# Side-chain changes in a minibinder against a GNAT acetyltransferase

The target is a GNAT-family acetyltransferase from Rhodobacterales: MNRVKFRQLQPNDPALAQAFDVMRAAFAGMEGRIDPPSSLESMTLESLQRTADDAEFWVAGDPVVGTVTLTPKEKVLYVGKLAVTDPRQGLGRALMELAEERAVVLGYDWLELQSRVELVEVHAVFKALGYREIARTTHDGFKRPTAILFRKKIS

The starting design is a 68-residue minibinder: MPPGYSKEEVEAQFAKHPEFKKDLMAIYKKYDPNDPDNEEYLDALVELVKKYMEDPEIFEFLLQADPD

In silico complex, binder last:
Amino acid sequence: MNRVKFRQLQPNDPALAQAFDVMRAAFAGMEGRIDPPSSLESMTLESLQRTADDAEFWVAGDPVVGTVTLTPKEKVLYVGKLAVTDPRQGLGRALMELAEERAVVLGYDWLELQSRVELVEVHAVFKALGYREIARTTHDGFKRPTAILFRKKIS
Amino acid sequence: MPPGYSKEEVEAQFAKHPEFKKDLMAIYKKYDPNDPDNEEYLDALVELVKKYMEDPEIFEFLLQADPD
Repeated sequence: MNRVKFRQLQPNDPALAQAFDVMRAAFAGMEGRIDPPSSLESMTLESLQRTADDAEFWVAGDPVVGTVTLTPKEKVLYVGKLAVTDPRQGLGRALMELAEERAVVLGYDWLELQSRVELVEVHAVFKALGYREIARTTHDGFKRPTAILFRKKIS
Repeated sequence: MPPGYSKEEVEAQFAKHPEFKKDLMAIYKKYDPNDPDNEEYLDALVELVKKYMEDPEIFEFLLQADPD
């Protein structure tokens, strides 16, 4: 059975522009539902390209139909910018499985991600996937928690 | 309302999945979604997700990009 192919992008890969478009489209429905707004609203393609030096950018398909960014940290592999163009095909779950595979390859015992406090349905998805809340964090300028940090033990 | 989707996208998914819509709306009717510390609300949502995890259209509909 042919499956969508995953590949890691280099910083100058022209597919980064497609990945950026996929990311921005995926959070478009969150406008007005999270505070502060997504960092993607102020991000440029150039600023995204600079983060590729410190992270793995993975894409699915050609043209790009899915993305995930994996950032090595001291004790965790951080999962961010998960986005798909068509949520009906199981691609989001496949990208999360890729993240688990990369954690093993890179020698990390934990995956970590965050979700905004307002997105309770998303919290339920990550809990159903085996993630546990470990902390709440606060964006600069806020006097309340704005995000929840989730971790999953891989090994 | 599932986050990260337009109202039109949510309505289209509900039309395709009437039992899921019914179950989700029952949770929204029973619990105050604006109470951030309502453990029963979150637990109900987790059980809903587990019930529909094998349907990729429903599961992926709930799985969202991290905006940061």

The site includes the target's helix from Val120 to Leu129, the turn and helix from Pro87 to Arg93, and strands carrying Tyr78 and Gln114. The binder meets it mainly with its third and fourth helices and its C-terminal tail.

All structures and binding effects here are computed estimates that would need testing by experiment. Each candidate makes one change to the running best, initially the starting design, and replaces it only if predicted binding improves.

## Tyrosine in place of Phe59

Phe59, in the binder's fourth helix, rests against the target's Arg93, Val125 and Leu129. In simulations of the complex, the tyrosine variant binds about as favorably as the running best. Tyrosine still lies against Arg93 and Val125, and adds a hydrogen bond to Arg93 while losing Leu129. The polar gain may offset the nonpolar loss.

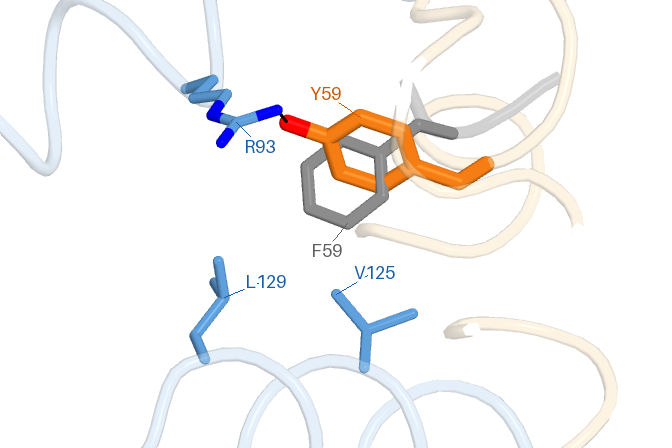
Tyrosine in place of Phe59 beside Arg93, Val125 and Leu129, with the old side chain gray, the new one orange and target residues blue. Throughout, dashed lines are the polar contacts of just the one model drawn; a bond that most other predictions lack is treated as absent in the text.

## Arginine in place of Glu60

The binder's neighboring Glu60 touches the target's Pro87, Gly90 and Gly92 and hydrogen-bonds to the backbone of Gly92 and Arg93. Arginine here is predicted to hurt binding. Of these contacts, it keeps only Pro87. Backbone NH groups at the start of a helix suit a carboxylate, and arginine, a positively charged donor, probably cannot fill that role.

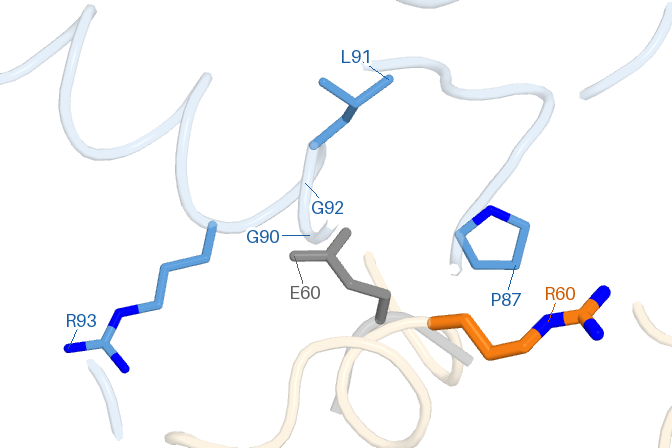
Arginine in place of Glu60, with the target's Pro87 and Gly90 through Arg93.

## Glutamate in place of Phe59

This candidate replaces the binder's ring that covers the target's Arg93, Val125 and Leu129. Carrying glutamate, the binder is impaired in predicted binding relative to the running best. A salt bridge forms with Arg93, but the contacts with Val125 and Leu129 disappear. Since tyrosine is tolerated, the position appears to need a ring's nonpolar bulk more than a matching charge.

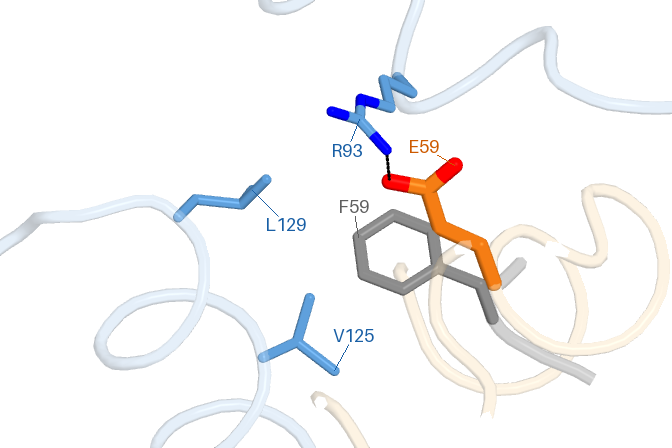
Glutamate in place of Phe59, with the target's Arg93, Val125 and Leu129.

## Tyrosine in place of Leu45

Leu45, in the binder's third helix, lies against the target's Val120 and Glu121. Grafting tyrosine onto the running best loosens its modelled grip. The ring touches Glu121 and Ala124 but not Val120, and the binder's Tyr41 takes over from its Tyr28 in hydrogen-bonding to Glu121. A large, rigid ring may fit poorly between these helices.

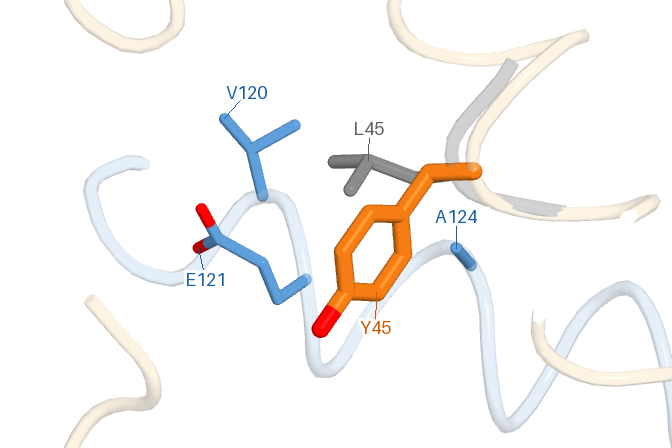
Tyrosine in place of Leu45, with the target's Val120, Glu121 and Ala124.

## Glutamine in place of Met53

Met53 ends the binder's third helix, and its backbone hydrogen-bonds to the target's Arg93. In simulations, the glutamine variant binds about as well as the running best. The hydrogen bond survives, as might be expected when a neutral side chain of similar length sits on the same backbone.

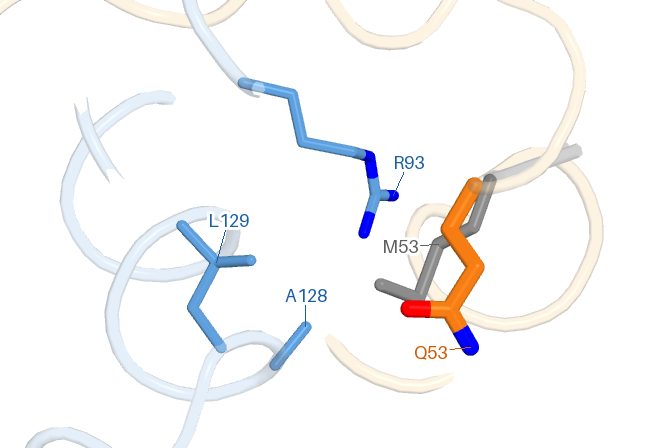
Glutamine in place of Met53, with the target's Arg93, Ala128 and Leu129.

## Asparagine in place of Asp66

Asp66, in the binder's tail, hydrogen-bonds to the target's Tyr78 and touches Gln114. Asparagine is predicted to help binding, and this candidate becomes the running best.

Asn66 leaves Tyr78, hydrogen-bonds to the target's Ser115 and the backbone of Gln114, and rests against Phe126. The tail also forms backbone-to-backbone hydrogen bonds, from binder Asn66 to target Leu82 and from binder Gln64 to target Val84. A neutral amide can donate hydrogen bonds and is easier to bury than a carboxylate, which probably lets the tail settle into this new arrangement.

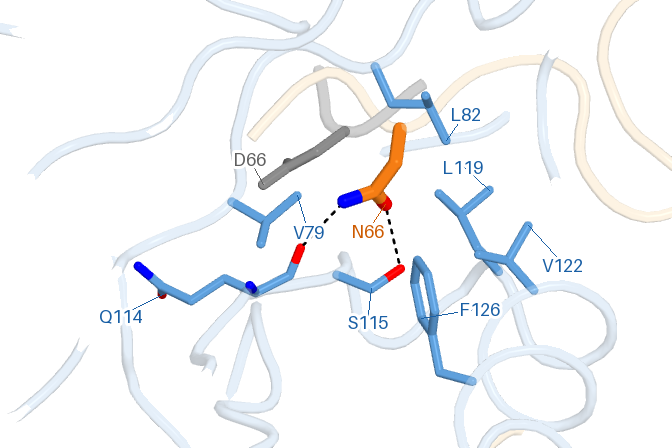
Asparagine in place of Asp66, with target residues including Leu82, Gln114, Ser115 and Phe126.

## Methionine in place of Leu45

In the running best, which now contains Asn66, the binder's Leu45 touches the target's Val120. Carrying methionine, the binder is essentially unchanged in predicted binding. The side chain shifts to Glu121, and the hydrogen bond from binder Tyr28 to that residue is lost. The tyrosine variant also loses this bond and the Val120 contact, so its penalty more likely reflects the ring's bulk or rigidity.

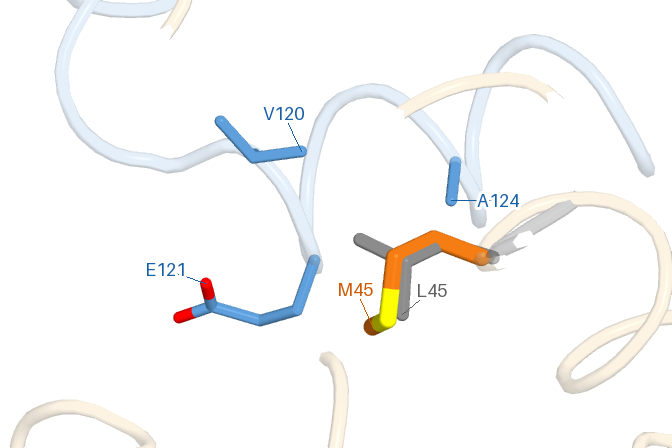
Methionine in place of Leu45, with the target's Val120, Glu121 and Ala124.

## Glutamate in place of Val49

Val49, in the binder's third helix, sits on the target's Ala124, Val125 and Ala128. Introducing glutamate weakens the running best's modelled hold on the target. The Ala128 contact goes, along with a salt bridge from binder Glu54 to target Arg93 and some packing by binder Leu62 and Leu63. This nonpolar patch offers a carboxylate no partner, so burying the charge is probably costly.

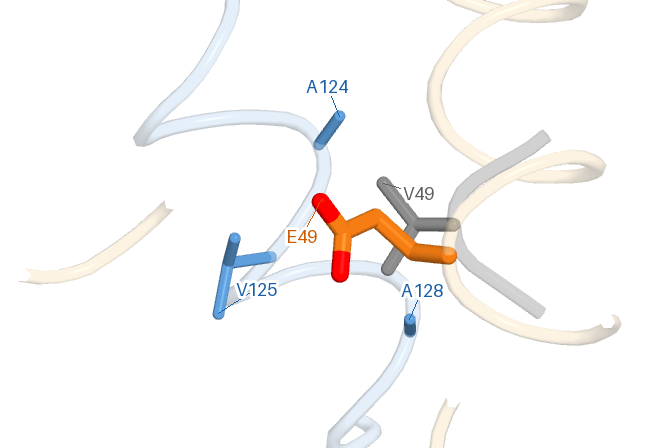
Glutamate in place of Val49, with the target's Ala124, Val125 and Ala128.

## Aspartate in place of Glu54

Glu54, in the loop after the binder's third helix, forms a salt bridge with the target's Arg93. The simulated aspartate variant binds about as favorably as the running best. The bridge persists, suggesting that the loop and the flexible arginine can accommodate a shorter acid.

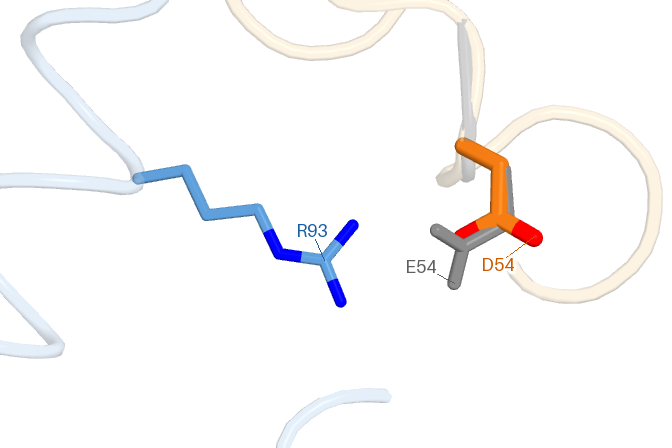
Aspartate in place of Glu54, with the target's Arg93.

## Asparagine in place of Asp68

The binder's last residue, Asp68, touches the target's Gln114, forms a salt bridge with Arg116 and hydrogen-bonds through its backbone to Tyr78. Asparagine is predicted neither to help nor to hurt binding. These contacts give way to a hydrogen bond from its backbone to Arg116, while binder Pro67 picks up target Ile34 and Leu119. The chain end seems able to trade one arrangement for another.

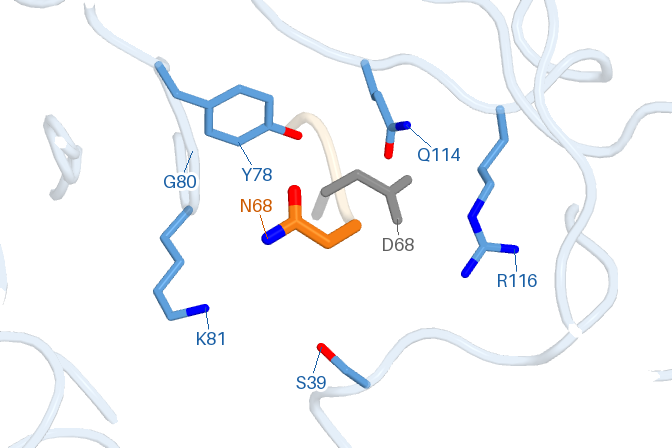
Asparagine in place of Asp68, with target residues including Tyr78, Gln114 and Arg116.

## Histidine in place of Leu62

Leu62, in the binder's fourth helix, leans on the target's Val125. With histidine, the binder's computed binding falls below that of the running best. The ring reaches both Val125 and Glu121, but hydrogen bonds from binder Gln64 to target Val84 and from binder Asn66 to target Ser115 are lost. A polar ring may suit Val125 poorly and unsettle the tail that follows.

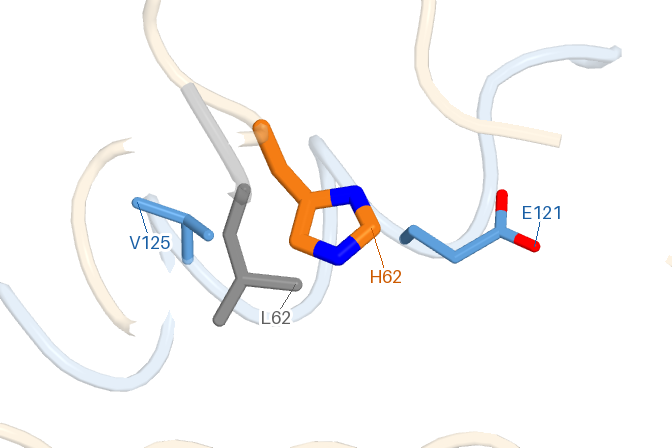
Histidine in place of Leu62, with the target's Glu121 and Val125.

## Valine in place of Leu42

Leu42, early in the binder's third helix, touches the target's His123, Ala124 and Lys127. Grafting valine onto the running best leaves its modelled grip about the same. The shorter side chain reaches only Lys127, while binder Pro36 comes against target Val120. The lost contacts may contribute little.

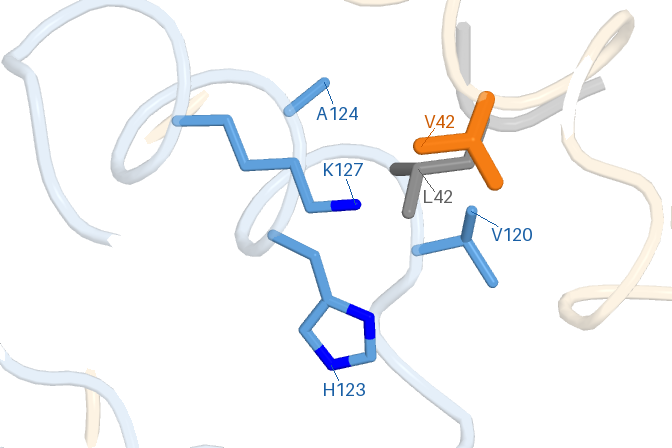
Valine in place of Leu42, with the target's Val120, His123, Ala124 and Lys127.

## Threonine in place of Leu42

This change puts a small polar residue where the binder's leucine meets the target's His123, Ala124 and Lys127. In simulations, the threonine variant binds about as favorably as the running best. It only grazes Lys127, and nothing new compensates. Together with valine, this suggests that the position carries little of the interface.

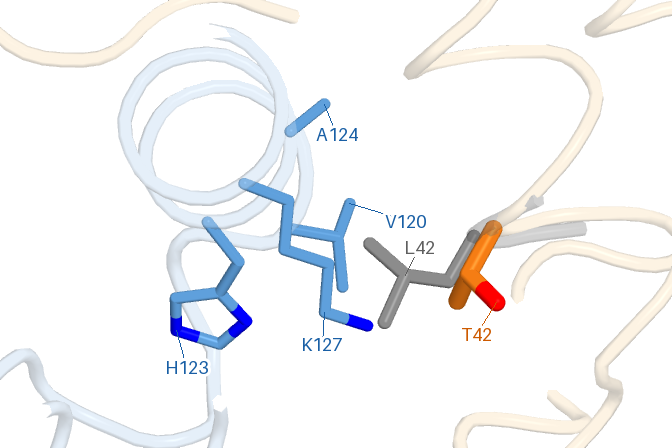
Threonine in place of Leu42, with the target's Val120, His123, Ala124 and Lys127.

## Tryptophan in place of Lys50

Lys50, in the binder's third helix, touches the target's Ala128. Tryptophan makes no appreciable difference to predicted binding. Despite its size, it finds no partner beyond Ala128, so much of the ring probably stays exposed to solvent.

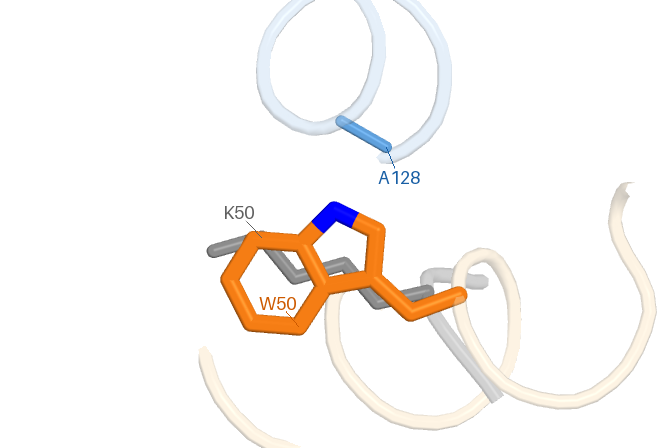
Tryptophan in place of Lys50, with the target's Ala128.

## Lysine in place of Met53

In the running best, the binder's Met53 touches the target's Ala128 as well as hydrogen-bonding through its backbone to Arg93. Carrying lysine, the binder is impaired in predicted binding. Both interactions go, leaving only a glancing contact with Arg93, and binder Glu54 loses its salt bridge to that arginine. Because neutral glutamine is tolerated in the starting design, repulsion between positive charges is the likely cause.

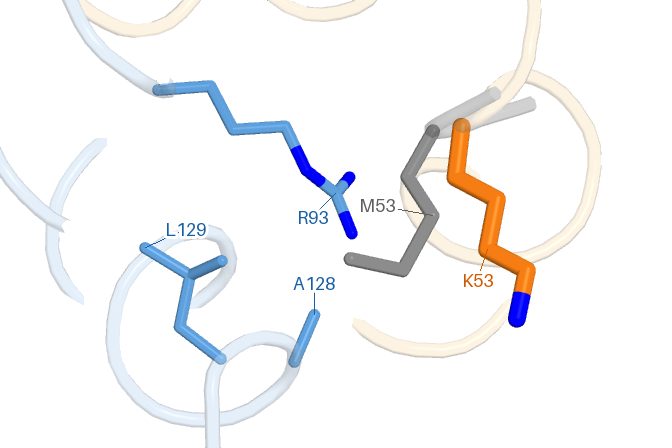
Lysine in place of Met53, with the target's Arg93, Ala128 and Leu129.

## Histidine in place of Pro36

Pro36, in the loop before the binder's third helix, has no lasting contact with the target. Grafting histidine onto the running best improves its modelled grip, and the change is kept. His36 lies against the target's Val117, Glu118 and Val120, and binder Leu42 also reaches Val120. The larger side chain probably extends the interface, though removing proline may also help by freeing the loop.

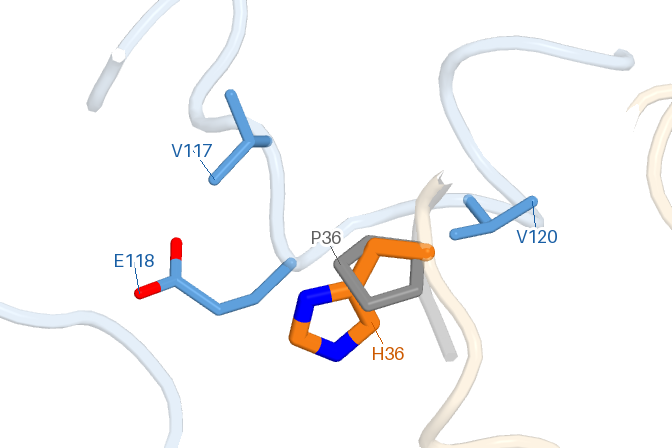
Histidine in place of Pro36, with the target's Val117, Glu118 and Val120.

## The resulting design

The best design overall carries Asn66 and His36: MPPGYSKEEVEAQFAKHPEFKKDLMAIYKKYDPNDHDNEEYLDALVELVKKYMEDPEIFEFLLQANPD

It is predicted to bind far better than the starting design, and its interface is modelled with confidence.

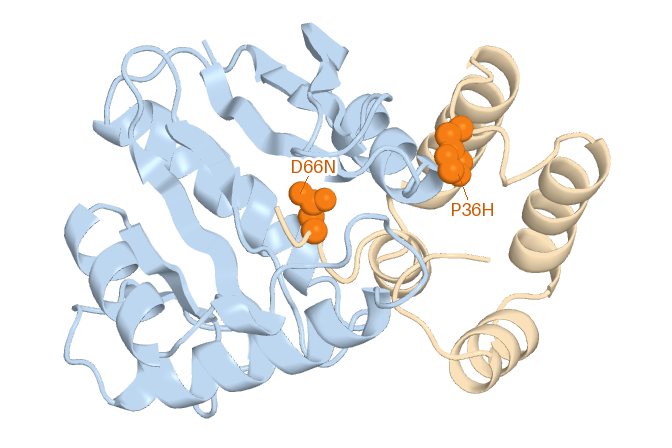
The final complex, with the target pale blue, the binder pale orange and side chains that differ from the start as orange spheres.

## What this target wants from a binder

The predictions favor nonpolar cover for the target's Ala124, Val125, Ala128 and Leu129, with valine at binder position 49, an aromatic ring at 59 and leucine at 62. At binder position 45, leucine or flexible methionine serves.

Around the target's Arg93, they favor glutamate at binder position 60 to meet the backbone, and a neutral residue at 53. Either acid maintains the salt bridge from 54. The predicted gains come from a neutral amide at binder position 66, hydrogen-bonding to the target's Gln114 and Ser115, and from histidine at 36, reaching its Val117, Glu118 and Val120.

Binder positions 42, 50 and 68 tolerate the changes tried. The predictions argue against glutamate at 49 or 59, lysine at 53, arginine at 60, tyrosine at 45 and histidine at 62. As glutamate at 59 illustrates, a new salt bridge may not repay the nonpolar packing it displaces.